# Side-chain replacements in a nanobody against a Cupin 2 protein

The target is a Cupin 2 conserved barrel domain-containing protein from Alphaproteobacteria.

Target sequence: MDRQTFEAELKRDGYEVATNTTPGVKVNPEHSHPFDVRAMVVQGAITITSGSETVTYKQGDTWDLARGCLHSESYGPEGAVVLFGRKM

Starting nanobody, numbered sequentially along the chain: QVQLVESGGGLVQAGGSLRLSCAASGYTFSIYDVGWFRQAPGKEREGVAAMDGGDGFTLYADSVKGRFTISRDKGKNTVYLQMDSLKPEDTATYYCAATARERTGSGPFHWGQGTQVTVSS

Folding the sequences together gives this model.
């Protein structure tokens, strides 16, 4: 999915849109949020682990995380730019 | 063990204001993500406001935007919900919920006991 279309859908569905840039290797340990998240990789890759499932997302890939969903995130040497929305 | 305690609820007339507090206690502990939720009798619990632990971004339900403000103190152990221009439909039990930074991550949400807010017309 292209960035412009995804961003338009986020806004249409009431998400507050932001971007996050992680420049290189990083691990965000398991956590959860009190809000819903929808996200897309703009550049690079991110690996998400939730429960027993581990998925690597790359440019153009999207995912959802429901509020309260425990997950961890990791980034390789190229990092990632992620476009995402947060919604109560 | 993390314990969350809400305070600041009470009876207020429509158009008035209240400030709710959520104090977190426990061993070495900092609140990461936090949310305020409310539940009126016979209704489902609904999200009101939240603060992202990563970047401090704040989010609000459409029904409270412009009237409610979530904030936290410098020590990050107390979270507030400032409620202005209160309406009778804001009457509910208000709960804070937060994740605590644990050794291996922030883990699941912890919930407070709740504080009653009653808005009379």
């Amino acid at each position: 999915m292209d960035r412009q279309t995804f961003e338009a859908e986020l806004k249409r569905d009431g998400y507050e849109v932001a971007t996050n840039t992680t420049p290189g290797v990083k691990v965000n340990p398991e956590h959860s949020h009190p809000f819903d998240v929808r996200a897309m990789v703009v550049q690079g890759a991110i690996t998400i682990t939730s429960g027993s499932e581990t998925v690597t997302y790359k440019q153009g890939d999207t995912w959802d995380l429901a509020r309260g969903c425990l997950h961890s995130e990791s980034y390789g040497p190229e990092g990632a730019v992620v476009l995402f929305g947060r919604k109560m | 063990q993390v314990q969350l305690v809400e305070s600041g609820g009470g009876l207020v007339q429509a158009g008035g204001s209240l400030r709710l507090s959520c104090a977190a206690s426990g061993y070495t502990f900092s609140i990461y993500d936090v949310g305020w939720f409310r539940q009126a009798p016979g209704k489902e619990r609904e999200g009101v406001a939240a603060m992202d632990g990563g970047d401090g971004f704040t989010l609000y339900a459409d029904s409270v935007k412009g009237r409610f403000t979530i904030s936290r103190d410098k020590g990050k152990n107390t979270v507030y919900l400032q409620m202005d221009s209160l309406k009778p439909e804001d009457t509910a039990t208000y709960y804070c919920a937060a994740t605590a930074r644990e050794r291996t991550g922030s883990g699941p949400f912890h919930w407070g006991q709740g504080t009653q807010v009653t808005v009379s017309s």

All structures and binding outcomes here are computational predictions, and none has been measured.

## The loops facing target Pro34 and Arg86

What happens on changing binder aspartate 33 to leucine and phenylalanine 57 to glutamate?

Result: Computed binding goes down sharply from the starting design, which remains the reference. Asp33 in CDR1 rests against target Pro34, and Phe57 in CDR2 against target Glu16 and Arg86, but the mutant has no reliable pose. Repulsion between the new glutamate and target Glu16 may contribute.

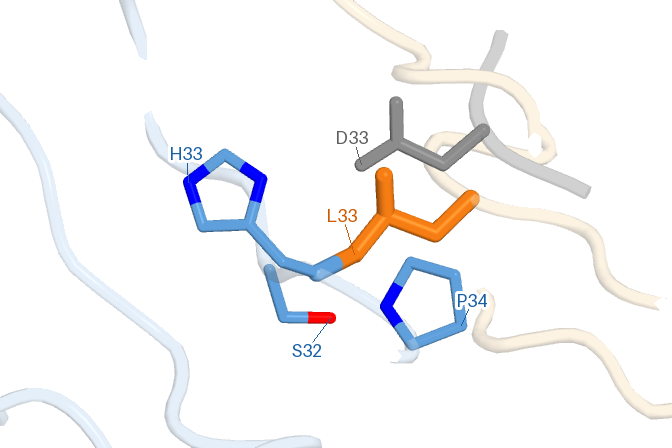
Binder aspartate 33 to leucine, with the old side chain gray, the new one orange, and target Ser32, His33 and Pro34 blue. Throughout, dashed lines are the polar contacts of just the one model drawn; the discussion ignores those that don't recur across predictions.

What about arginine 103 to proline with phenylalanine 109 to isoleucine, both in the binder's CDR3?

Result: The modelled interface improves greatly, and this mutant becomes the reference. Ile109 keeps phenylalanine's contacts with target His33, Pro34 and Gly68, but not Ser32. Pro103 grazes target Pro29, whereas arginine has no steady partner.

Elsewhere, binder Phe37 gains packing against target Arg67 and Met88, binder Gly107 adds a backbone hydrogen bond with target Ser32, and binder Ala50 leaves target Pro34. A stiffer loop and a smaller hydrophobic side chain may seat the nanobody better, though neither replacement can be credited alone.

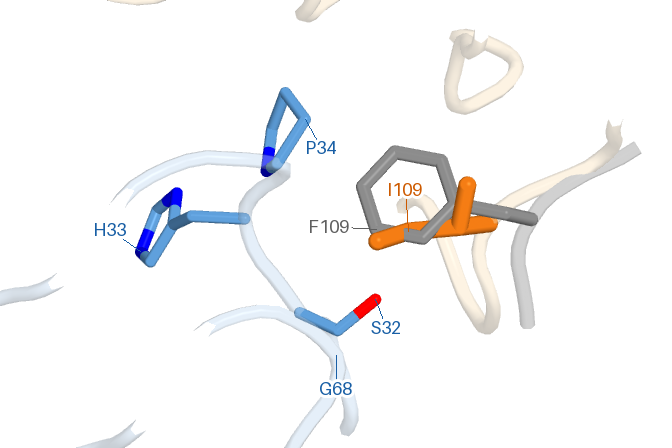
Binder phenylalanine 109 to isoleucine, beside target Ser32, His33, Pro34 and Gly68.

How does the binder respond to changing aspartate 33 to serine and alanine 50 to arginine?

Result: The predicted effect is strongly negative. In the reference, Asp33 hydrogen-bonds to target His33 and touches Pro34, while Ala50 meets target Met88. The mutant cannot be placed with confidence. Serine may be too short for that bond, and arginine too large for alanine's space.

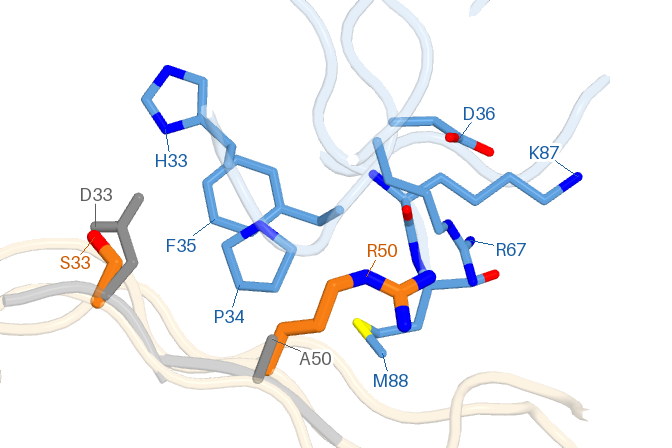
Binder alanine 50 to arginine and aspartate 33 to serine, overlaid on the reference pose near target His33, Pro34 and Met88.

What follows from changing binder threonine 99 to valine and isoleucine 109 to phenylalanine?

Result: The mutant comes out far behind in the prediction. Thr99 only brushes target Ser32, while Ile109 sits against target His33, Pro34 and Gly68; with both replaced, the pose is uncertain. The ring may fit less well, but the starting design accommodates it, so valine may share responsibility.

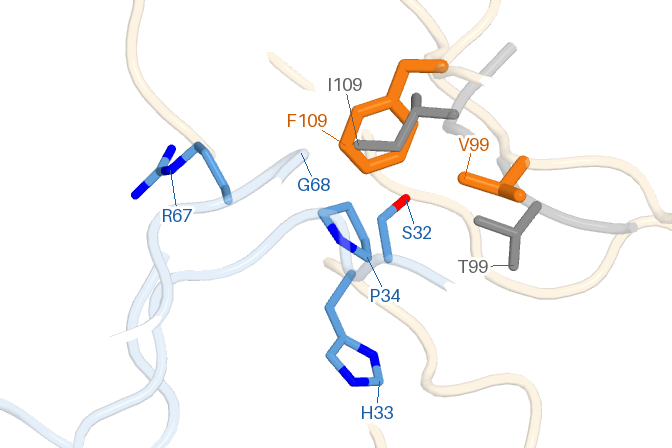
Binder isoleucine 109 to phenylalanine and threonine 99 to valine, with target Ser32, His33, Pro34 and Gly68.

What is the effect of changing binder glycine 35 to asparagine and aspartate 55 to glutamate?

Result: The modelled interface deteriorates severely, leaving no dependable pose. Gly35 lies just within reach of target Pro34, and Asp55 forms a salt bridge with target Arg86. Asparagine may crowd the proline, while glutamate keeps the charge but could misplace it.

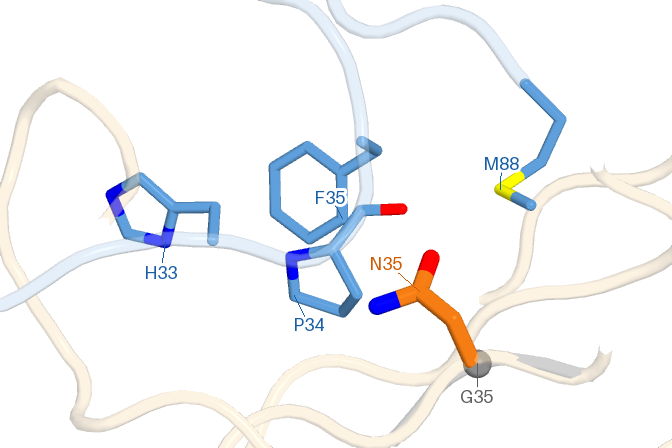
Binder glycine 35 to asparagine, overlaid on the reference pose near target His33, Pro34, Phe35 and Met88.

## CDR3 along the target's Pro29 to Ser32 stretch

How does a mutant changing binder threonine 99 to histidine and threonine 104 to tyrosine fare?

Result: Computed binding goes down steeply. Both threonines make only glancing contacts, Thr99 with target Ser32 and Thr104 with target Pro29 and Glu30. No trustworthy arrangement emerges for the mutant, perhaps because the bulky rings disturb the shape of CDR3.

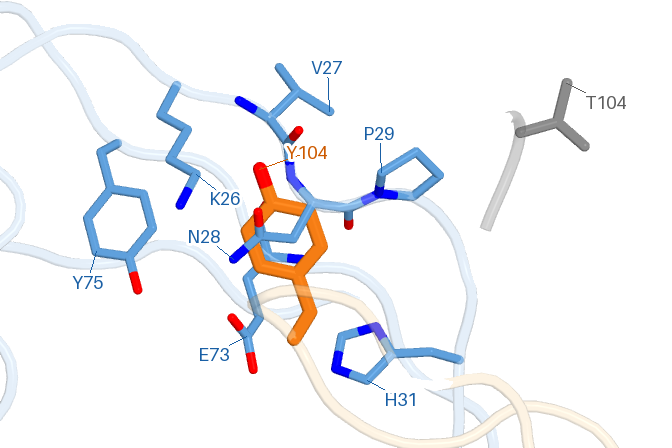
Binder threonine 104 to tyrosine, overlaid on the reference pose near target residues including Asn28, Pro29 and His31.

What comes of changing binder serine 106 to asparagine and glycine 107 to aspartate?

Result: The predicted effect is negative. Gly107's backbone hydrogen bonds with target Glu30 and Ser32 disappear, and Asp107 merely skims target Leu70. Asn106 loses serine's light contacts with target Glu30, His31 and Ser32. Binder Tyr32, Asp33 and Ala50 gain packing, but binder Phe37 leaves target Arg67. Glycine's flexibility probably helps the two backbones pair.

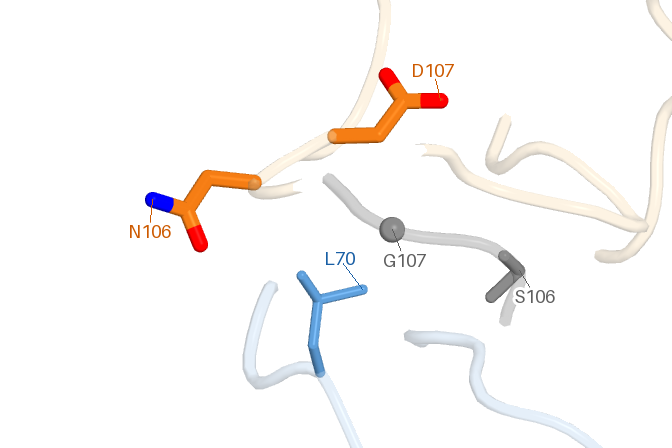
Binder glycine 107 to aspartate and serine 106 to asparagine near target Leu70, with the reference binder overlaid on the mutant pose.

And binder serine 106 to asparagine alone?

Result: This mutant falls far behind the reference in the prediction. Serine's light touch on target Glu30, His31 and Ser32 gives way to an unresolved pose, suggesting that a small residue suits this spot. The contacts do not explain why the double mutant suffers less.

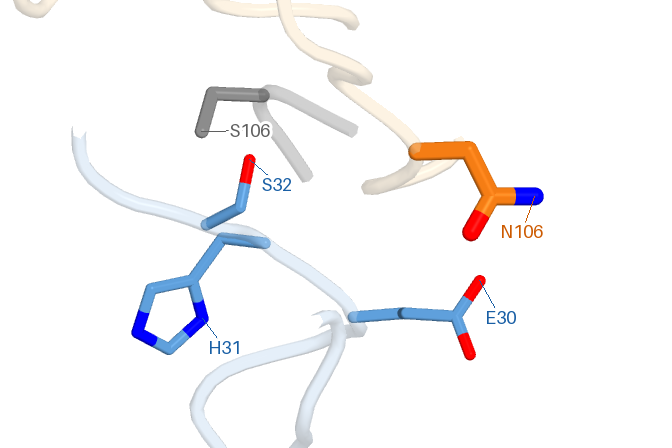
Binder serine 106 to asparagine, overlaid on the reference pose beside target Glu30, His31 and Ser32.

## The patch around target Pro34 and Phe35

What does changing binder alanine 50 to methionine and isoleucine 109 to serine do?

Result: The modelled interface deteriorates greatly, and the nanobody's placement becomes unclear. Serine offers little of the nonpolar surface that Ile109 presents to target His33, Pro34 and Gly68. Methionine may also overfill the space where Ala50 meets target Met88.

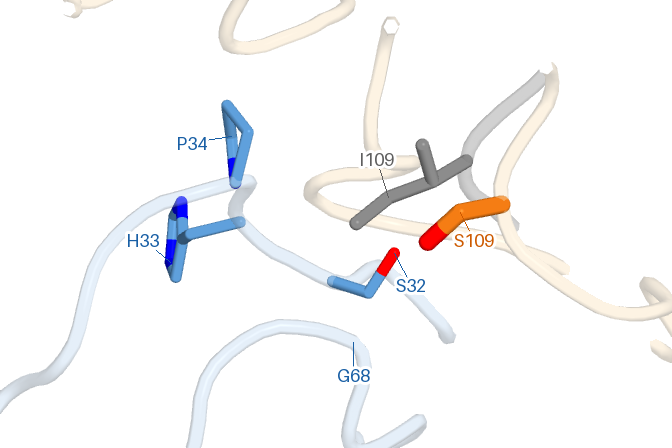
Binder isoleucine 109 to serine, overlaid on the reference pose with target Ser32, His33, Pro34 and Gly68.

What if the binder replacements are aspartate 52 to tyrosine and proline 108 to tyrosine?

Result: The predicted effect is large and negative, with no credible pose. Asp52 lies against target Phe35 and forms a salt bridge with target Arg86, which neutral tyrosine cannot reproduce. Pro108 contacts target Leu70, and replacing it may also loosen CDR3.

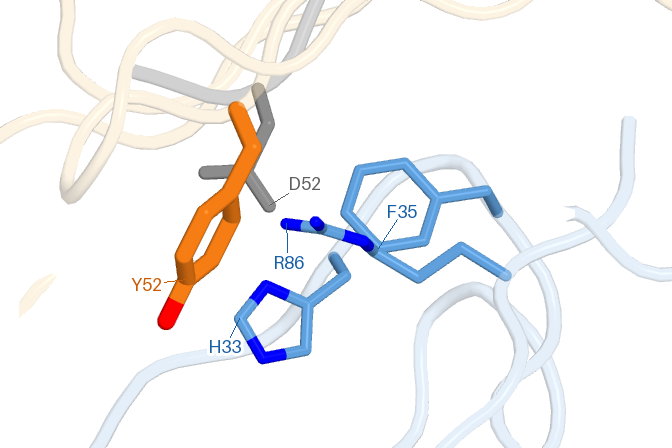
Binder aspartate 52 to tyrosine, with target His33, Phe35 and Arg86.

How does changing binder glycine 35 to aspartate turn out?

Result: Computed binding goes down a long way. Glycine makes marginal contact with target Pro34, whereas the mutant finds no convincing position. Aspartate probably brings both bulk and a poorly solvated charge next to that nonpolar ring.

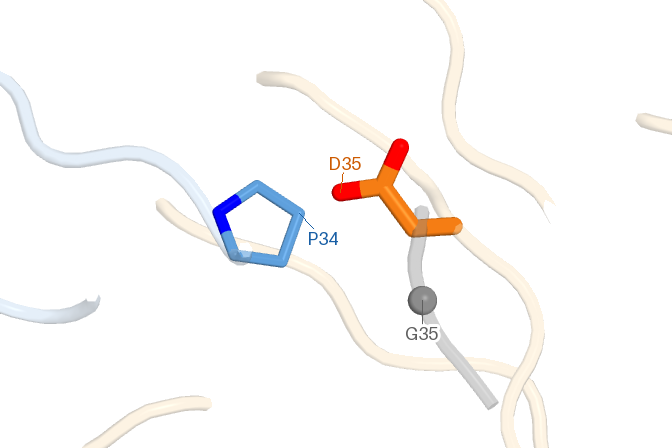
Binder glycine 35 to aspartate, beside target Pro34.

What about binder alanine 50 to glutamine together with isoleucine 109 to leucine?

Result: The mutant comes out far behind in the prediction. Its pose is too uncertain to show whether Ala50's contact with target Met88, or Ile109's with target His33, Pro34 and Gly68, has a counterpart. Leucine keeps the hydrophobicity but branches differently, and glutamine adds polar bulk; either could spoil the fit.

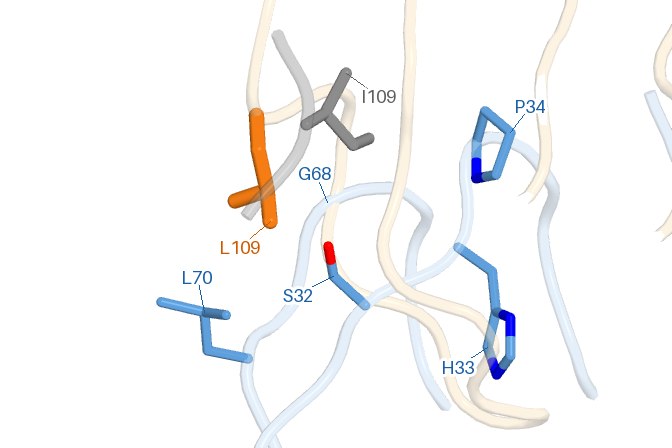
Binder isoleucine 109 to leucine, overlaid on the reference pose near target His33, Pro34, Gly68 and Leu70.

What happens on changing binder glycine 35 to tyrosine?

Result: The modelled interface deteriorates sharply. Glycine's faint contact with target Pro34 gives way to an unreliable pose. Together with the aspartate and asparagine mutants, this suggests a shortage of room, whatever the side chain's charge.

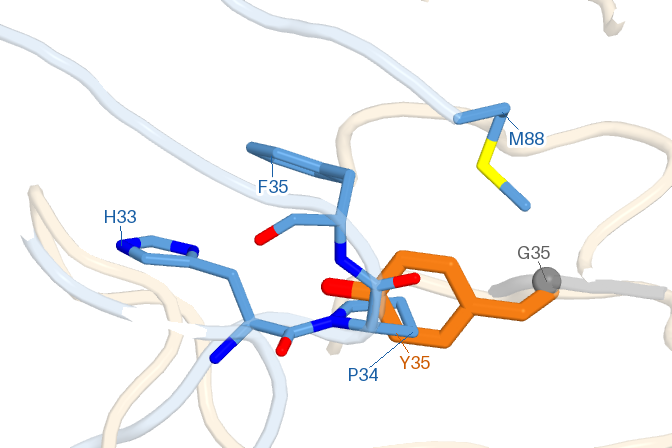
Binder glycine 35 to tyrosine, overlaid on the reference pose with target His33, Pro34, Phe35 and Met88.

## Across the site, from target Pro29 to Glu16

What does binder threonine 104 to tyrosine do by itself?

Result: The predicted effect is strongly negative. Tyrosine grazes target Pro29 and Glu30 just as threonine does, and binder Ile109 even gains a backbone hydrogen bond to target Ser32. The contacts leave this loss unexplained.

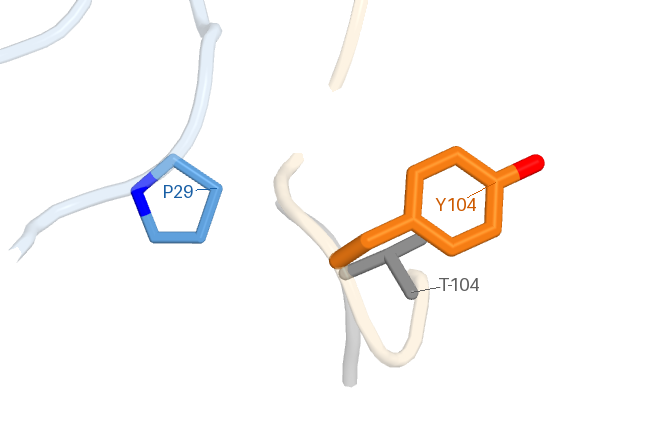
Binder threonine 104 to tyrosine, beside target Pro29.

How does changing binder phenylalanine 57 to valine turn out?

Result: Computed binding goes up, and the mutant becomes the reference. Valine keeps the ring's contacts with target Glu16 and Arg86. Binder Leu59 now also reaches target Lys87, although binder Lys65 loses its salt bridge with target Glu16. The smaller side chain may let CDR2 settle more closely against these target strands.

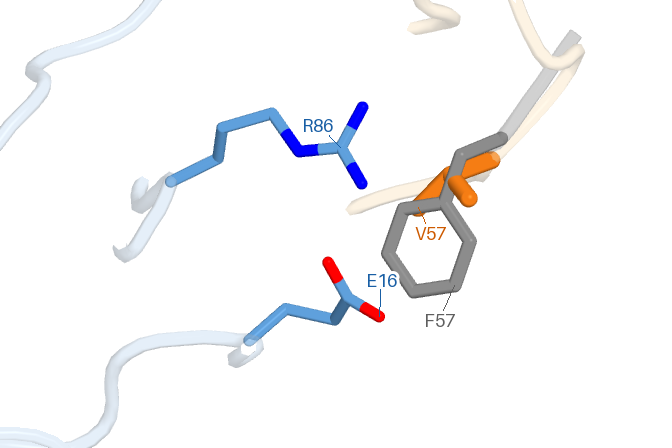
Binder phenylalanine 57 to valine, with target Glu16 and Arg86.

What follows from changing serine 30 to arginine and valine 34 to alanine in the binder's CDR1?

Result: The mutant comes out ahead in the prediction and takes over as the reference. Binder position 30 has no steady target contact before or after, and Ala34 brushes target Pro34 as valine does. Binder Ser106 regains a backbone hydrogen bond with target Glu30. The benefit may be indirect and cannot be assigned to either replacement.

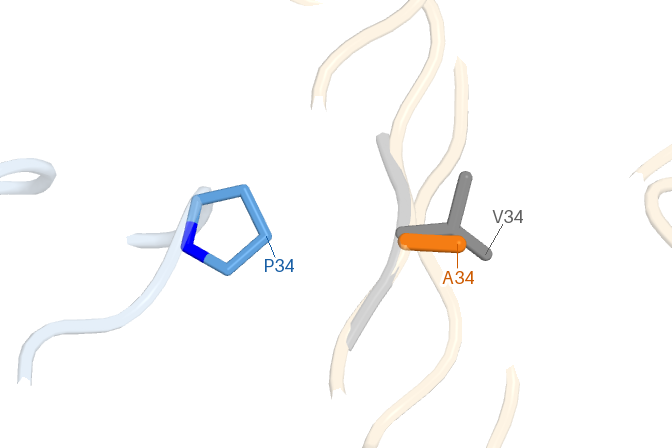
Binder valine 34 to alanine, beside target Pro34.

What is the effect of changing binder leucine 59 to glutamate?

Result: Computed binding goes down heavily. Leu59 nestles among target Glu16, Phe35, Arg86, Lys87 and Met88, while the mutant has no well-defined pose. Despite the two basic neighbours, this spot appears to favor nonpolar packing, and target Glu16 may repel the new charge.

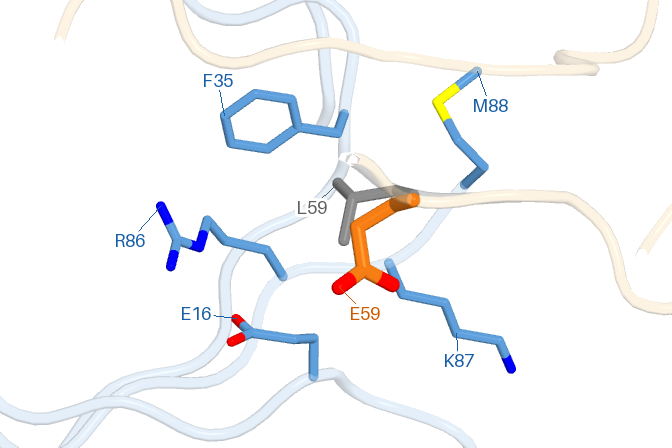
Binder leucine 59 to glutamate, overlaid on the reference pose among target Glu16, Phe35, Arg86, Lys87 and Met88.

## The whole interface

The best design comes out far ahead of the start in the prediction, with a confidently modelled interface. It carries serine 30 to arginine, valine 34 to alanine, phenylalanine 57 to valine, arginine 103 to proline and phenylalanine 109 to isoleucine.

Final sequence: QVQLVESGGGLVQAGGSLRLSCAASGYTFRIYDAGWFRQAPGKEREGVAAMDGGDGVTLYADSVKGRFTISRDKGKNTVYLQMDSLKPEDTATYYCAATAREPTGSGPIHWGQGTQVTVSS

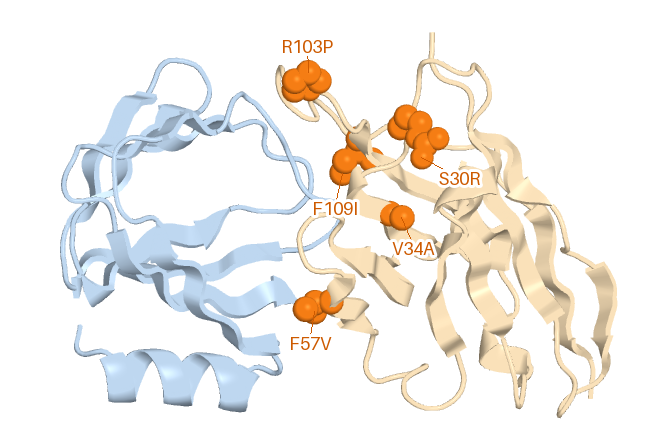
The final complex, with the target pale blue, the binder pale orange and the side chains that differ from the start as orange spheres.

The predictions favor a binder that surrounds target Pro34, using hydrophobic Ile109 and framework Phe37 along with Asp33, which also hydrogen-bonds to target His33. In CDR2 they favor acidic Asp52 and Asp55 paired with target Arg86, plus compact Val57 and nonpolar Leu59 against the target strands. In CDR3, small Ser106 and Gly107 supply backbone hydrogen bonds to the target's Glu30 to Ser32 stretch, and Pro108 covers target Leu70. Several of these preferences rest only on modelled contacts or paired replacements.

Single replacements argue against aspartate or tyrosine at binder position 35, glutamate at 59, tyrosine at 104 and asparagine at 106. Paired ones suggest, less firmly, avoiding bulk at binder position 50, a polar residue at 109 and the loss of glycine at 107.